User: The target is a bacterial HTH arsR-type domain-containing protein.

Target sequence: MTTVLPITDLQACCSPVTREVMDAGAAATLSRALKALADPARLRLLSMVSAHVDGEACVCDLTEPLGLSQPTVSHHLKVLVDAGFLTRSKRGTWAYYRLVPGALDQVAGLLANP

Starting minibinder sequence: PSAAEKAALKEAAKVVILLMREANRKGGHEDDYDEAFDALDEVIEELDLSSAQTTTIFETIAAQLKYTDDVDEIADIVVEAVYN

Backbone model:
Amino acid sequence: MTTVLPITDLQACCSPVTREVMDAGAAATLSRALKALADPARLRLLSMVSAHVDGEACVCDLTEPLGLSQPTVSHHLKVLVDAGFLTRSKRGTWAYYRLVPGALDQVAGLLANP
Amino acid sequence: PSAAEKAALKEAAKVVILLMREANRKGGHEDDYDEAFDALDEVIEELDLSSAQTTTIFETIAAQLKYTDDVDEIADIVVEAVYN
Repeated sequence: MTTVLPITDLQACCSPVTREVMDAGAAATLSRALKALADPARLRLLSMVSAHVDGEACVCDLTEPLGLSQPTVSHHLKVLVDAGFLTRSKRGTWAYYRLVPGALDQVAGLLANP
Repeated sequence: PSAAEKAALKEAAKVVILLMREANRKGGHEDDYDEAFDALDEVIEELDLSSAQTTTIFETIAAQLKYTDDVDEIADIVVEAVYN
């Protein structure tokens, strides 16, 4: 089992950046999470998946609204999966994406939990 | 960017172009692009490319493959698009 540590574990280990000195490991994890979010298309993809029926969207439904090619959209989705914001499941030749519960809340809590 | 960085991008782009062209030939389903993603990820790491530069690479290749299959020509266009 090769599991990337869920972003949701950060609050268990780590204080918000403004309350205590953050160790190098926690800073690296948060940095990777923030880098994955730092793209307009990826933010839109998270929003679109969240709004989709049952919170799960096929890549085929995500491409046209963005006005990007399917390979570009699929690569953005891979970045979000690798960072722990989405899960991917394959059904035949198509991939479906779902939000990881709590991942965004964890990042937000580390930045803005006074 | 240096002439060496441009040459490195051009050679890496040729690999990505070939893999995207093959993926399109297979039907263009998401799974068909996995090798192209792996190749692009190597280029991103090697050249420290930004997210915007990465998008430019894929969008340029996808657009040009509609009109030509000349890998060297597309690669030149990619280098120009990324660094201008």

Expert: All structures and binding outcomes here are predicted from modeled target–binder complexes, not measured.

User: Could H29Y with Y33L weaken the interaction with the target?

Expert: Yes, the pair likely weakens it. In the starting binder, loop residue His29 rests against the target's Thr93, and Tyr33 in helix 2 against its Pro71. The variant cannot be placed reliably on the target, so its contacts are unknown. Losing an aromatic ring against proline may matter, but the substitutions cannot be judged separately. The starting design remains the incumbent.

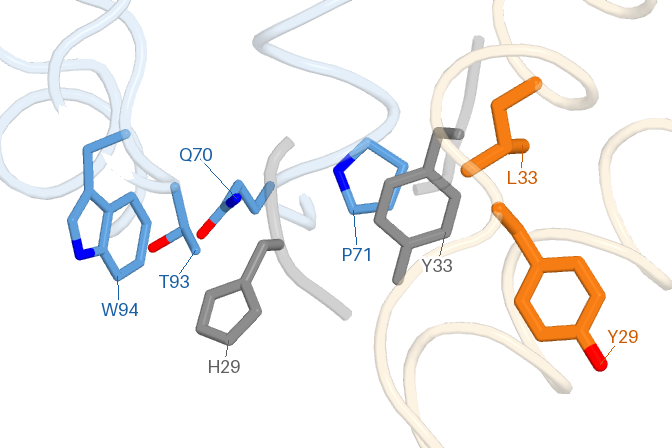
H29Y and Y33L near target Gln70, Pro71, Thr93 and Trp94, with old side chains gray, new ones orange and target residues blue. These views use one predicted model apiece and draw its polar contacts as dashes; some don't hold up in repeat predictions, and the text doesn't count them.

User: How does D34M change affinity for the target?

Expert: It probably raises it. Asp34, in binder helix 2, has no consistent target contact, while methionine just reaches the target's Lys78 and Arg88. Such light contact explains little, though a nonpolar side chain may suit this edge of the interface, or the helix itself, better than aspartate. D34M is carried forward.

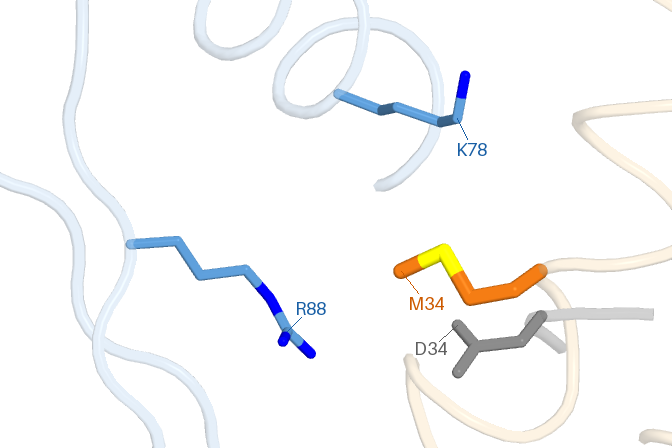
D34M with target Lys78 and Arg88.

User: Can you tell me whether M34I improves or worsens binding to the target?

Expert: Neither; it looks neutral in the predictions. Isoleucine gives up methionine's glancing contact with target Lys78 and Arg88, and elsewhere binder Ser51 gains a hydrogen bond to target Arg42. This suggests that methionine's advantage owes more to replacing aspartate than to touching those two residues. The incumbent keeps Met34.

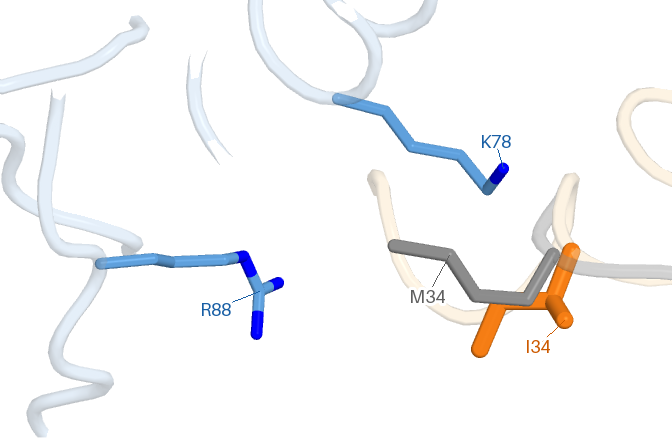
M34I beside target Lys78 and Arg88.

User: Could A39V with A62T weaken the interaction?

Expert: Unlikely; together they are expected to strengthen it. Binder position 39, in helix 2, makes no lasting target contact as either alanine or valine. In helix 3, Ala62 only grazes target Ser69, whereas the larger threonine packs against it, although binder Glu59 loses some packing on target Thr72. The closer fit at Ser69 is a plausible cause, but valine could contribute within the binder. Both substitutions join Met34 in the incumbent.

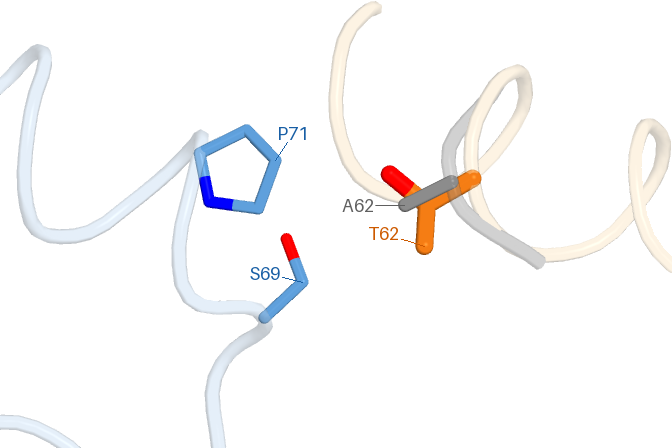
A62T with target Ser69 and Pro71.

User: How does S51Y change affinity?

Expert: It is predicted to lower it sharply. Ser51, in binder helix 3, sits against target Asp39 and hydrogen-bonds to it. Tyrosine loses that bond and lies against the target's Lys35, Arg42 and Val79 instead. Its hydroxyl is much farther from the backbone, so it presumably cannot stand in for serine's, and touching more of the target does not compensate. Ser51 stays.

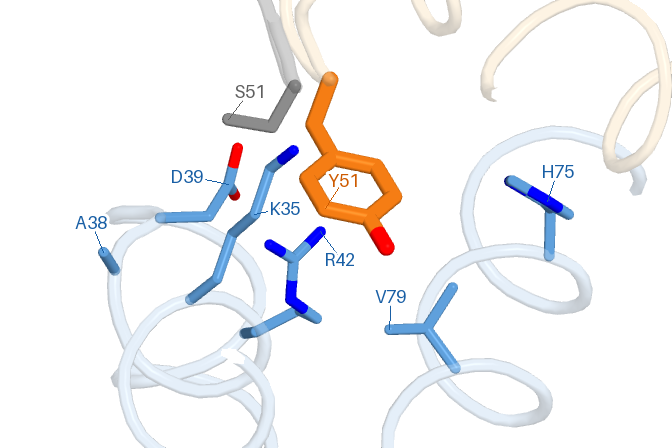
S51Y among target Lys35, Asp39, Arg42 and Val79.

User: Can you tell me whether S51L improves or worsens binding?

Expert: It worsens predicted binding by a wide margin. Leucine leans on target Arg42 but has no hydroxyl to offer Asp39. With both an aromatic and an aliphatic replacement faring badly, the likely requirement is a small polar side chain that can sit beside the target's carboxylate. The incumbent is unchanged.

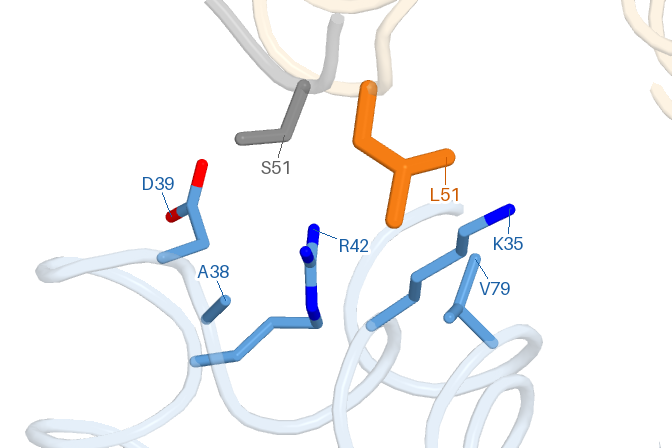
S51L with target Lys35, Ala38, Asp39 and Arg42.

User: Could E59L weaken the interaction?

Expert: Yes, it likely does. Glu59, in binder helix 3, lies against target Leu68 and hydrogen-bonds to Thr72 and to both the backbone and side chain of Ser69. Leucine cannot accept those bonds and finds no stable contact. Binder Met20 also loses its packing on target Pro71, as does binder Thr62 on Ser69, which suggests that the glutamate helps seat the surrounding surface. Glu59 is retained.

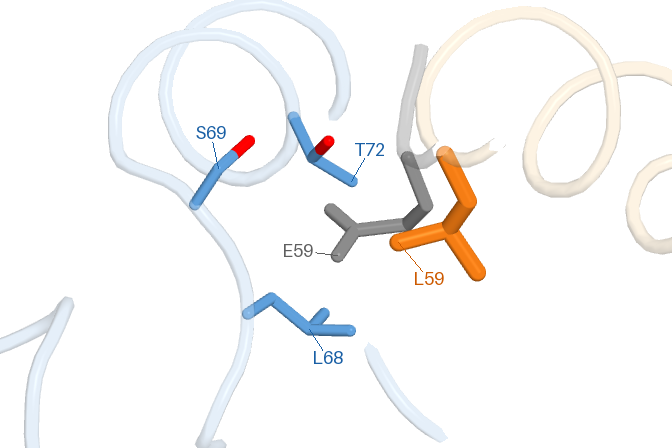
E59L with target Leu68, Ser69 and Thr72.

User: What does T54W do to affinity?

Expert: It probably lowers it greatly. Thr54, in binder helix 3, only brushes target His75, and with tryptophan there the model gives no dependable bound arrangement. The large indole may simply not fit, since a light contact need not mean there is spare room. The incumbent keeps Thr54.

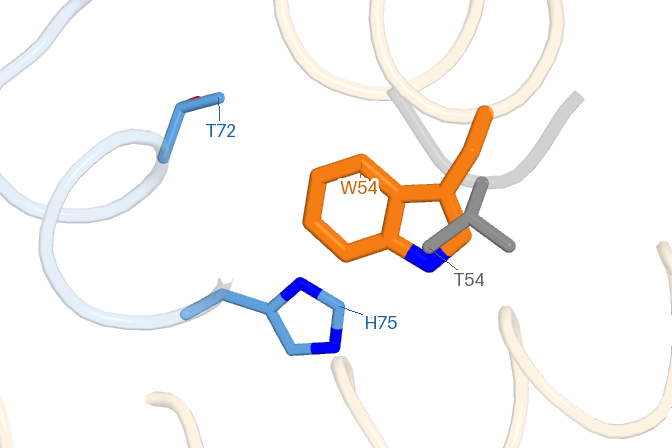
T54W near target Thr72 and His75.

User: Does F37Q with E59T improve or worsen binding?

Expert: The pair is predicted to worsen it severely. Phe37, in binder helix 2, packs against the target's Pro71, Ser74, His75 and Lys78, while binder Glu59 bonds to Ser69 and Thr72. The variant has no trustworthy placement. Removing a broad nonpolar contact and a hydrogen-bonding carboxylate together may undo two anchors, though their shares cannot be separated. Neither substitution is kept.

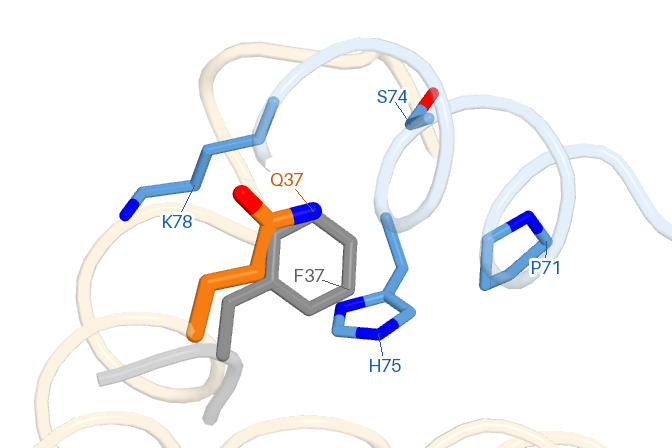
F37Q with target Pro71, Ser74, His75 and Lys78.

User: Could H29S weaken the interaction?

Expert: Unlikely; predicted binding stays similar. In the incumbent, the binder's loop residue His29 only skims target Gln70 and Thr93, and serine keeps just the touch on Gln70. Elsewhere, binder Met34 settles against target Lys78, while binder Asp31 loses packing on target Lys90. The histidine ring seems to contribute little, but with no gain, His29 stays.

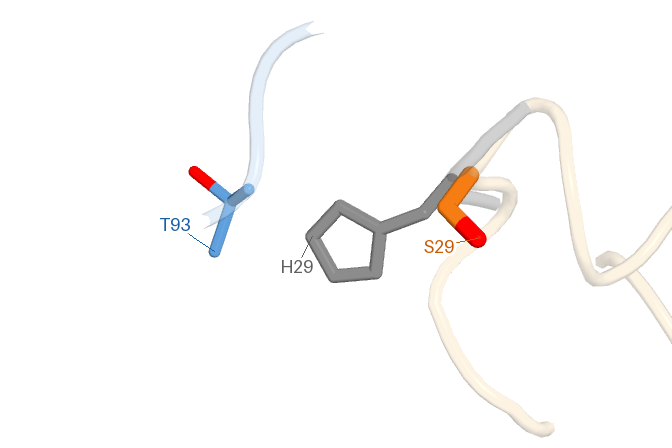
H29S beside target Thr93.

User: How does H29M with E30D change affinity?

Expert: It probably leaves it about the same. Binder Met29 lies against target Thr93 and Trp94, a fuller contact than histidine's. In binder helix 2, Glu30 hydrogen-bonds to target Ser74 and Tyr97 and forms a salt bridge with Arg88. The shorter aspartate keeps all these polar links, while trading packing on target Val59, Ser74 and Tyr97 for Ala95. Preserving the carboxylate may be what counts, although the substitutions could also offset each other. The incumbent stands.

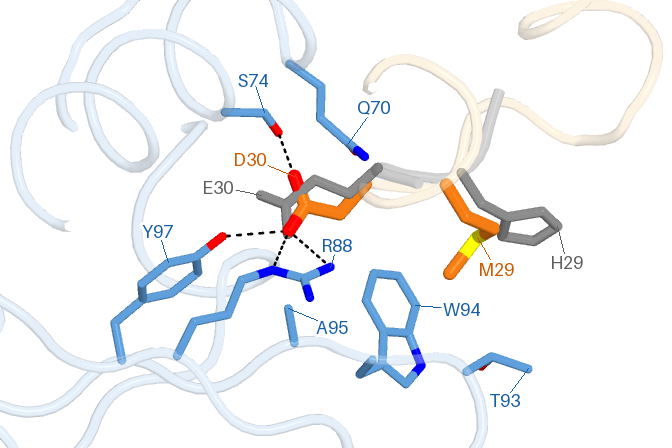
H29M and E30D with target Ser74, Arg88, Thr93, Trp94, Ala95 and Tyr97.

User: Can you tell me whether D38N improves or worsens binding?

Expert: Neither; the predicted effect is neutral. Asp38, in binder helix 2, forms a salt bridge with target Lys78. Asparagine replaces it with a hydrogen bond to the same lysine, and binder Glu59 adds packing on target Ser69. A neutral polar partner apparently serves about as well as a charged one here. Asp38 remains.

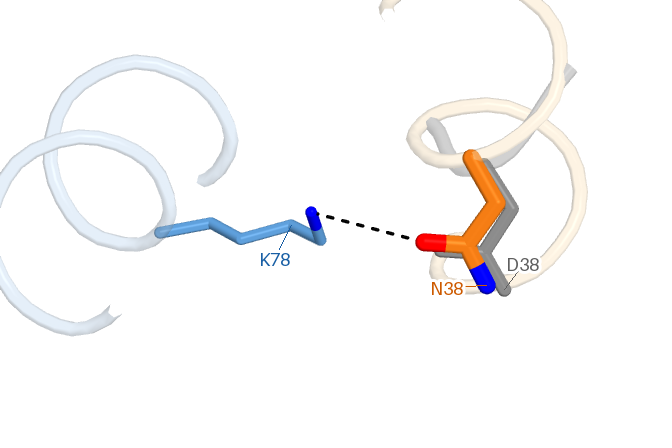
D38N beside target Lys78.

User: Could F37G weaken the interaction?

Expert: Yes, it likely weakens it. The binder's phenyl ring spans target Pro71, Ser74, His75 and Lys78, whereas glycine hardly reaches His75. Binder Phe58 picks up contact with Pro71, evidently too little to make up the loss. Glycine probably leaves this face of the target helix poorly covered, and its flexibility may also loosen binder helix 2. Phe37 is kept.

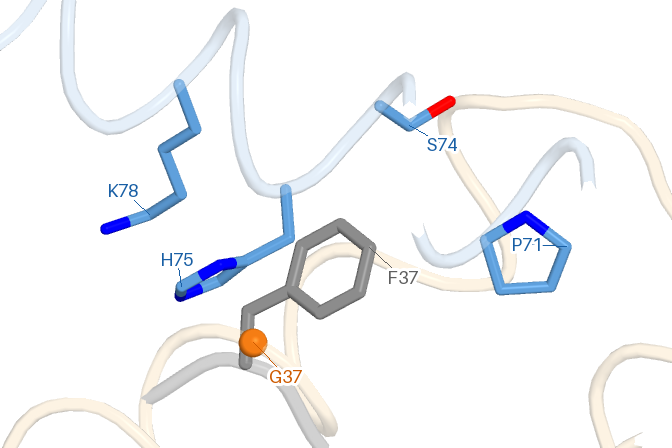
F37G with target Pro71, Ser74, His75 and Lys78.

User: How does E45D change affinity?

Expert: It probably leaves it unchanged. Neither glutamate nor aspartate at this position in binder helix 2 holds a persistent contact with the target. The charge is conserved too, so the interface has little reason to respond. The incumbent retains Glu45.

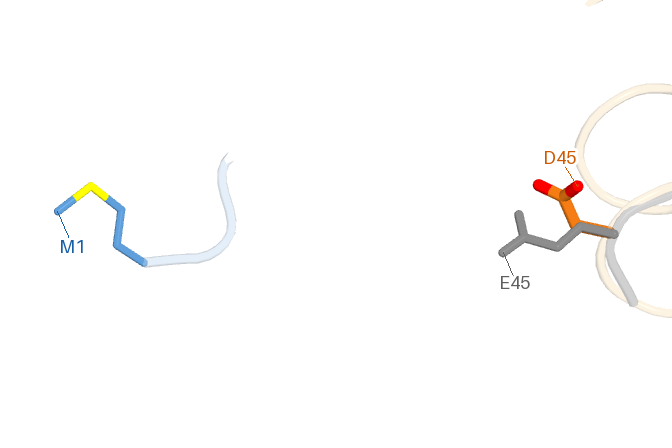
E45D with target Met1.

User: Does G28F with F37N improve or worsen binding?

Expert: It worsens it in the predictions. Binder loop residue Gly28 lightly touches target Gln70, and phenylalanine there finds no regular partner. Binder Asn37 hydrogen-bonds to target His75 and packs against His75 and Lys78, but lacks the ring's contacts with Pro71 and Ser74. Binder Met34 gains packing on Ser74 and Lys78, and binder Thr54 on His75, while binder Asp41 loses its hydrogen bond to His75. The result fits a need for a large nonpolar residue at position 37, though G28F may share the blame. Neither is adopted.

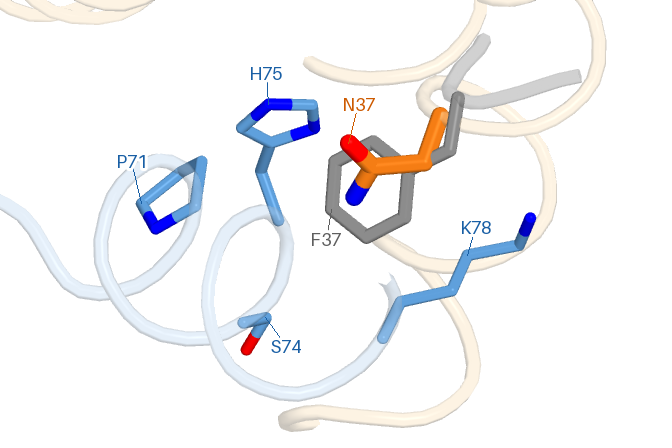
F37N among target Pro71, Ser74, His75 and Lys78.

User: Could F58L weaken the interaction?

Expert: Unlikely; it is predicted to strengthen it greatly. Phe58, in binder helix 3, packs against target Thr72 and His75, and leucine keeps both contacts. What is new is that Leu40, in binder helix 2, now also packs against His75. A smaller, still hydrophobic side chain may let the two helices close more snugly around that histidine, though the contacts alone hardly account for so large a gain. F58L enters the incumbent.

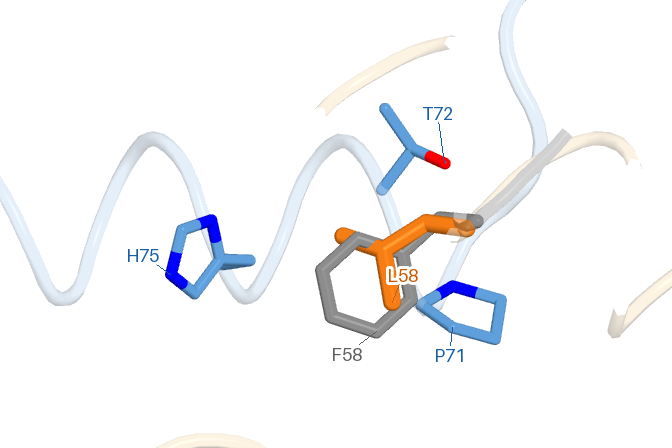
F58L with target Pro71, Thr72 and His75.

User: How does E30R with I44R change affinity?

Expert: It probably lowers it steeply. Both positions are in binder helix 2, where Glu30 engages target Val59, Ser74, Arg88 and Tyr97, and Ile44 just meets target His75. No convincing complex emerges for the variant. Arginine at position 30 would put a positive charge near Arg88 and remove a hydrogen-bond acceptor, a plausible cause, but added length and charge at position 44 could also hurt. Both are discarded.

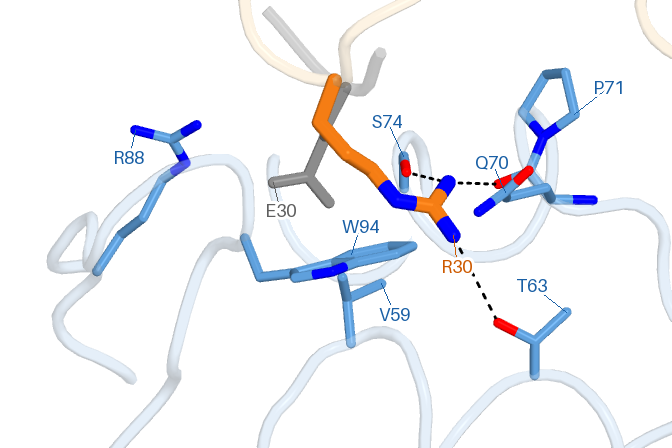
E30R with target Val59, Gln70, Ser74 and Arg88.

User: Can you tell me whether E59D improves or worsens binding?

Expert: It is expected to worsen it. Binder Asp59 preserves the hydrogen bonds to target Ser69, including its backbone, and to Thr72, but no longer packs against Leu68. Binder Thr55 gains contact with Thr72. Since leucine also falls short here, the position seems to need glutamate's reach as well as its carboxylate. Glu59 stays.

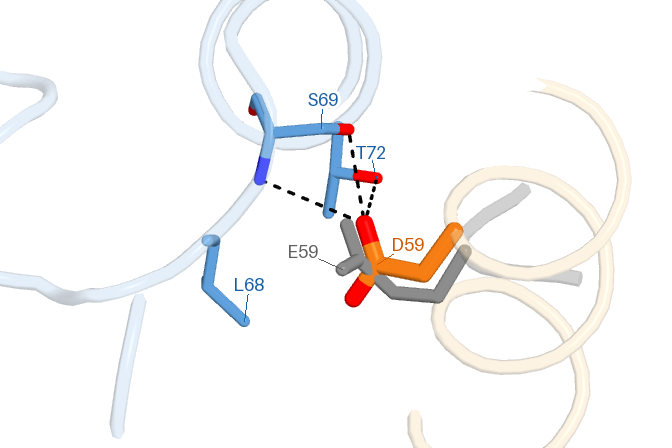
E59D with target Leu68, Ser69 and Thr72.

User: Which design comes out best overall?

Expert: The incumbent carrying D34M, A39V, F58L and A62T. It is predicted to bind far better than the starting design, and its interface is modeled with confidence.

Final sequence: PSAAEKAALKEAAKVVILLMREANRKGGHEDDYMEAFDVLDEVIEELDLSSAQTTTILETITAQLKYTDDVDEIADIVVEAVYN

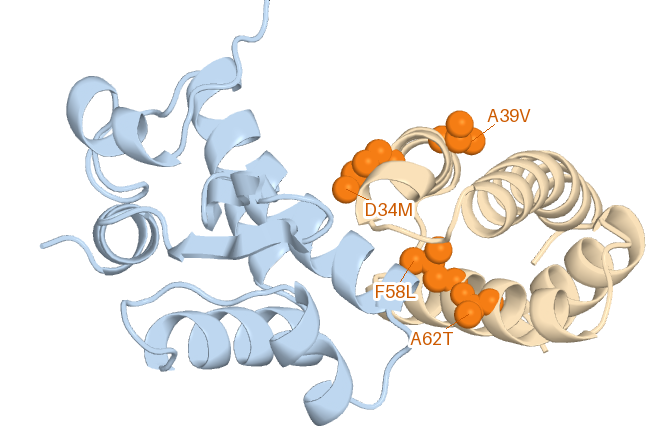
The whole final complex, with the target pale blue, the binder pale orange and the side chains that differ from the start as orange spheres.

User: What does this target want from a binder?

Expert: The predictions favor well-fitted nonpolar cover over the target helix from Pro71 to Lys78. Binder Phe37 supplies a broad ring, Met20 and Tyr33 meet target Pro71, and binder Leu40 and Leu58 meet target His75. Size has to suit the position, with leucine much preferred to phenylalanine at 58.

Around that patch, they favor precisely placed polar groups on the binder: a full-length glutamate at 59 for target Leu68, Ser69 and Thr72, a small serine at 51 for target Asp39, and probably an acid at 30 for target Ser74, Arg88 and Tyr97. At the margins, methionine or isoleucine suits binder position 34, and Val39 and Thr62 are favored as a pair. Positions 29, 38 and 45 tolerate serine, asparagine and aspartate, respectively.

The predictions argue against bulk at 51 or 54, stripping the ring from 37, and shortening Glu59 or making it nonpolar. They also disfavor H29Y with Y33L, and arginines at 30 and 44 together.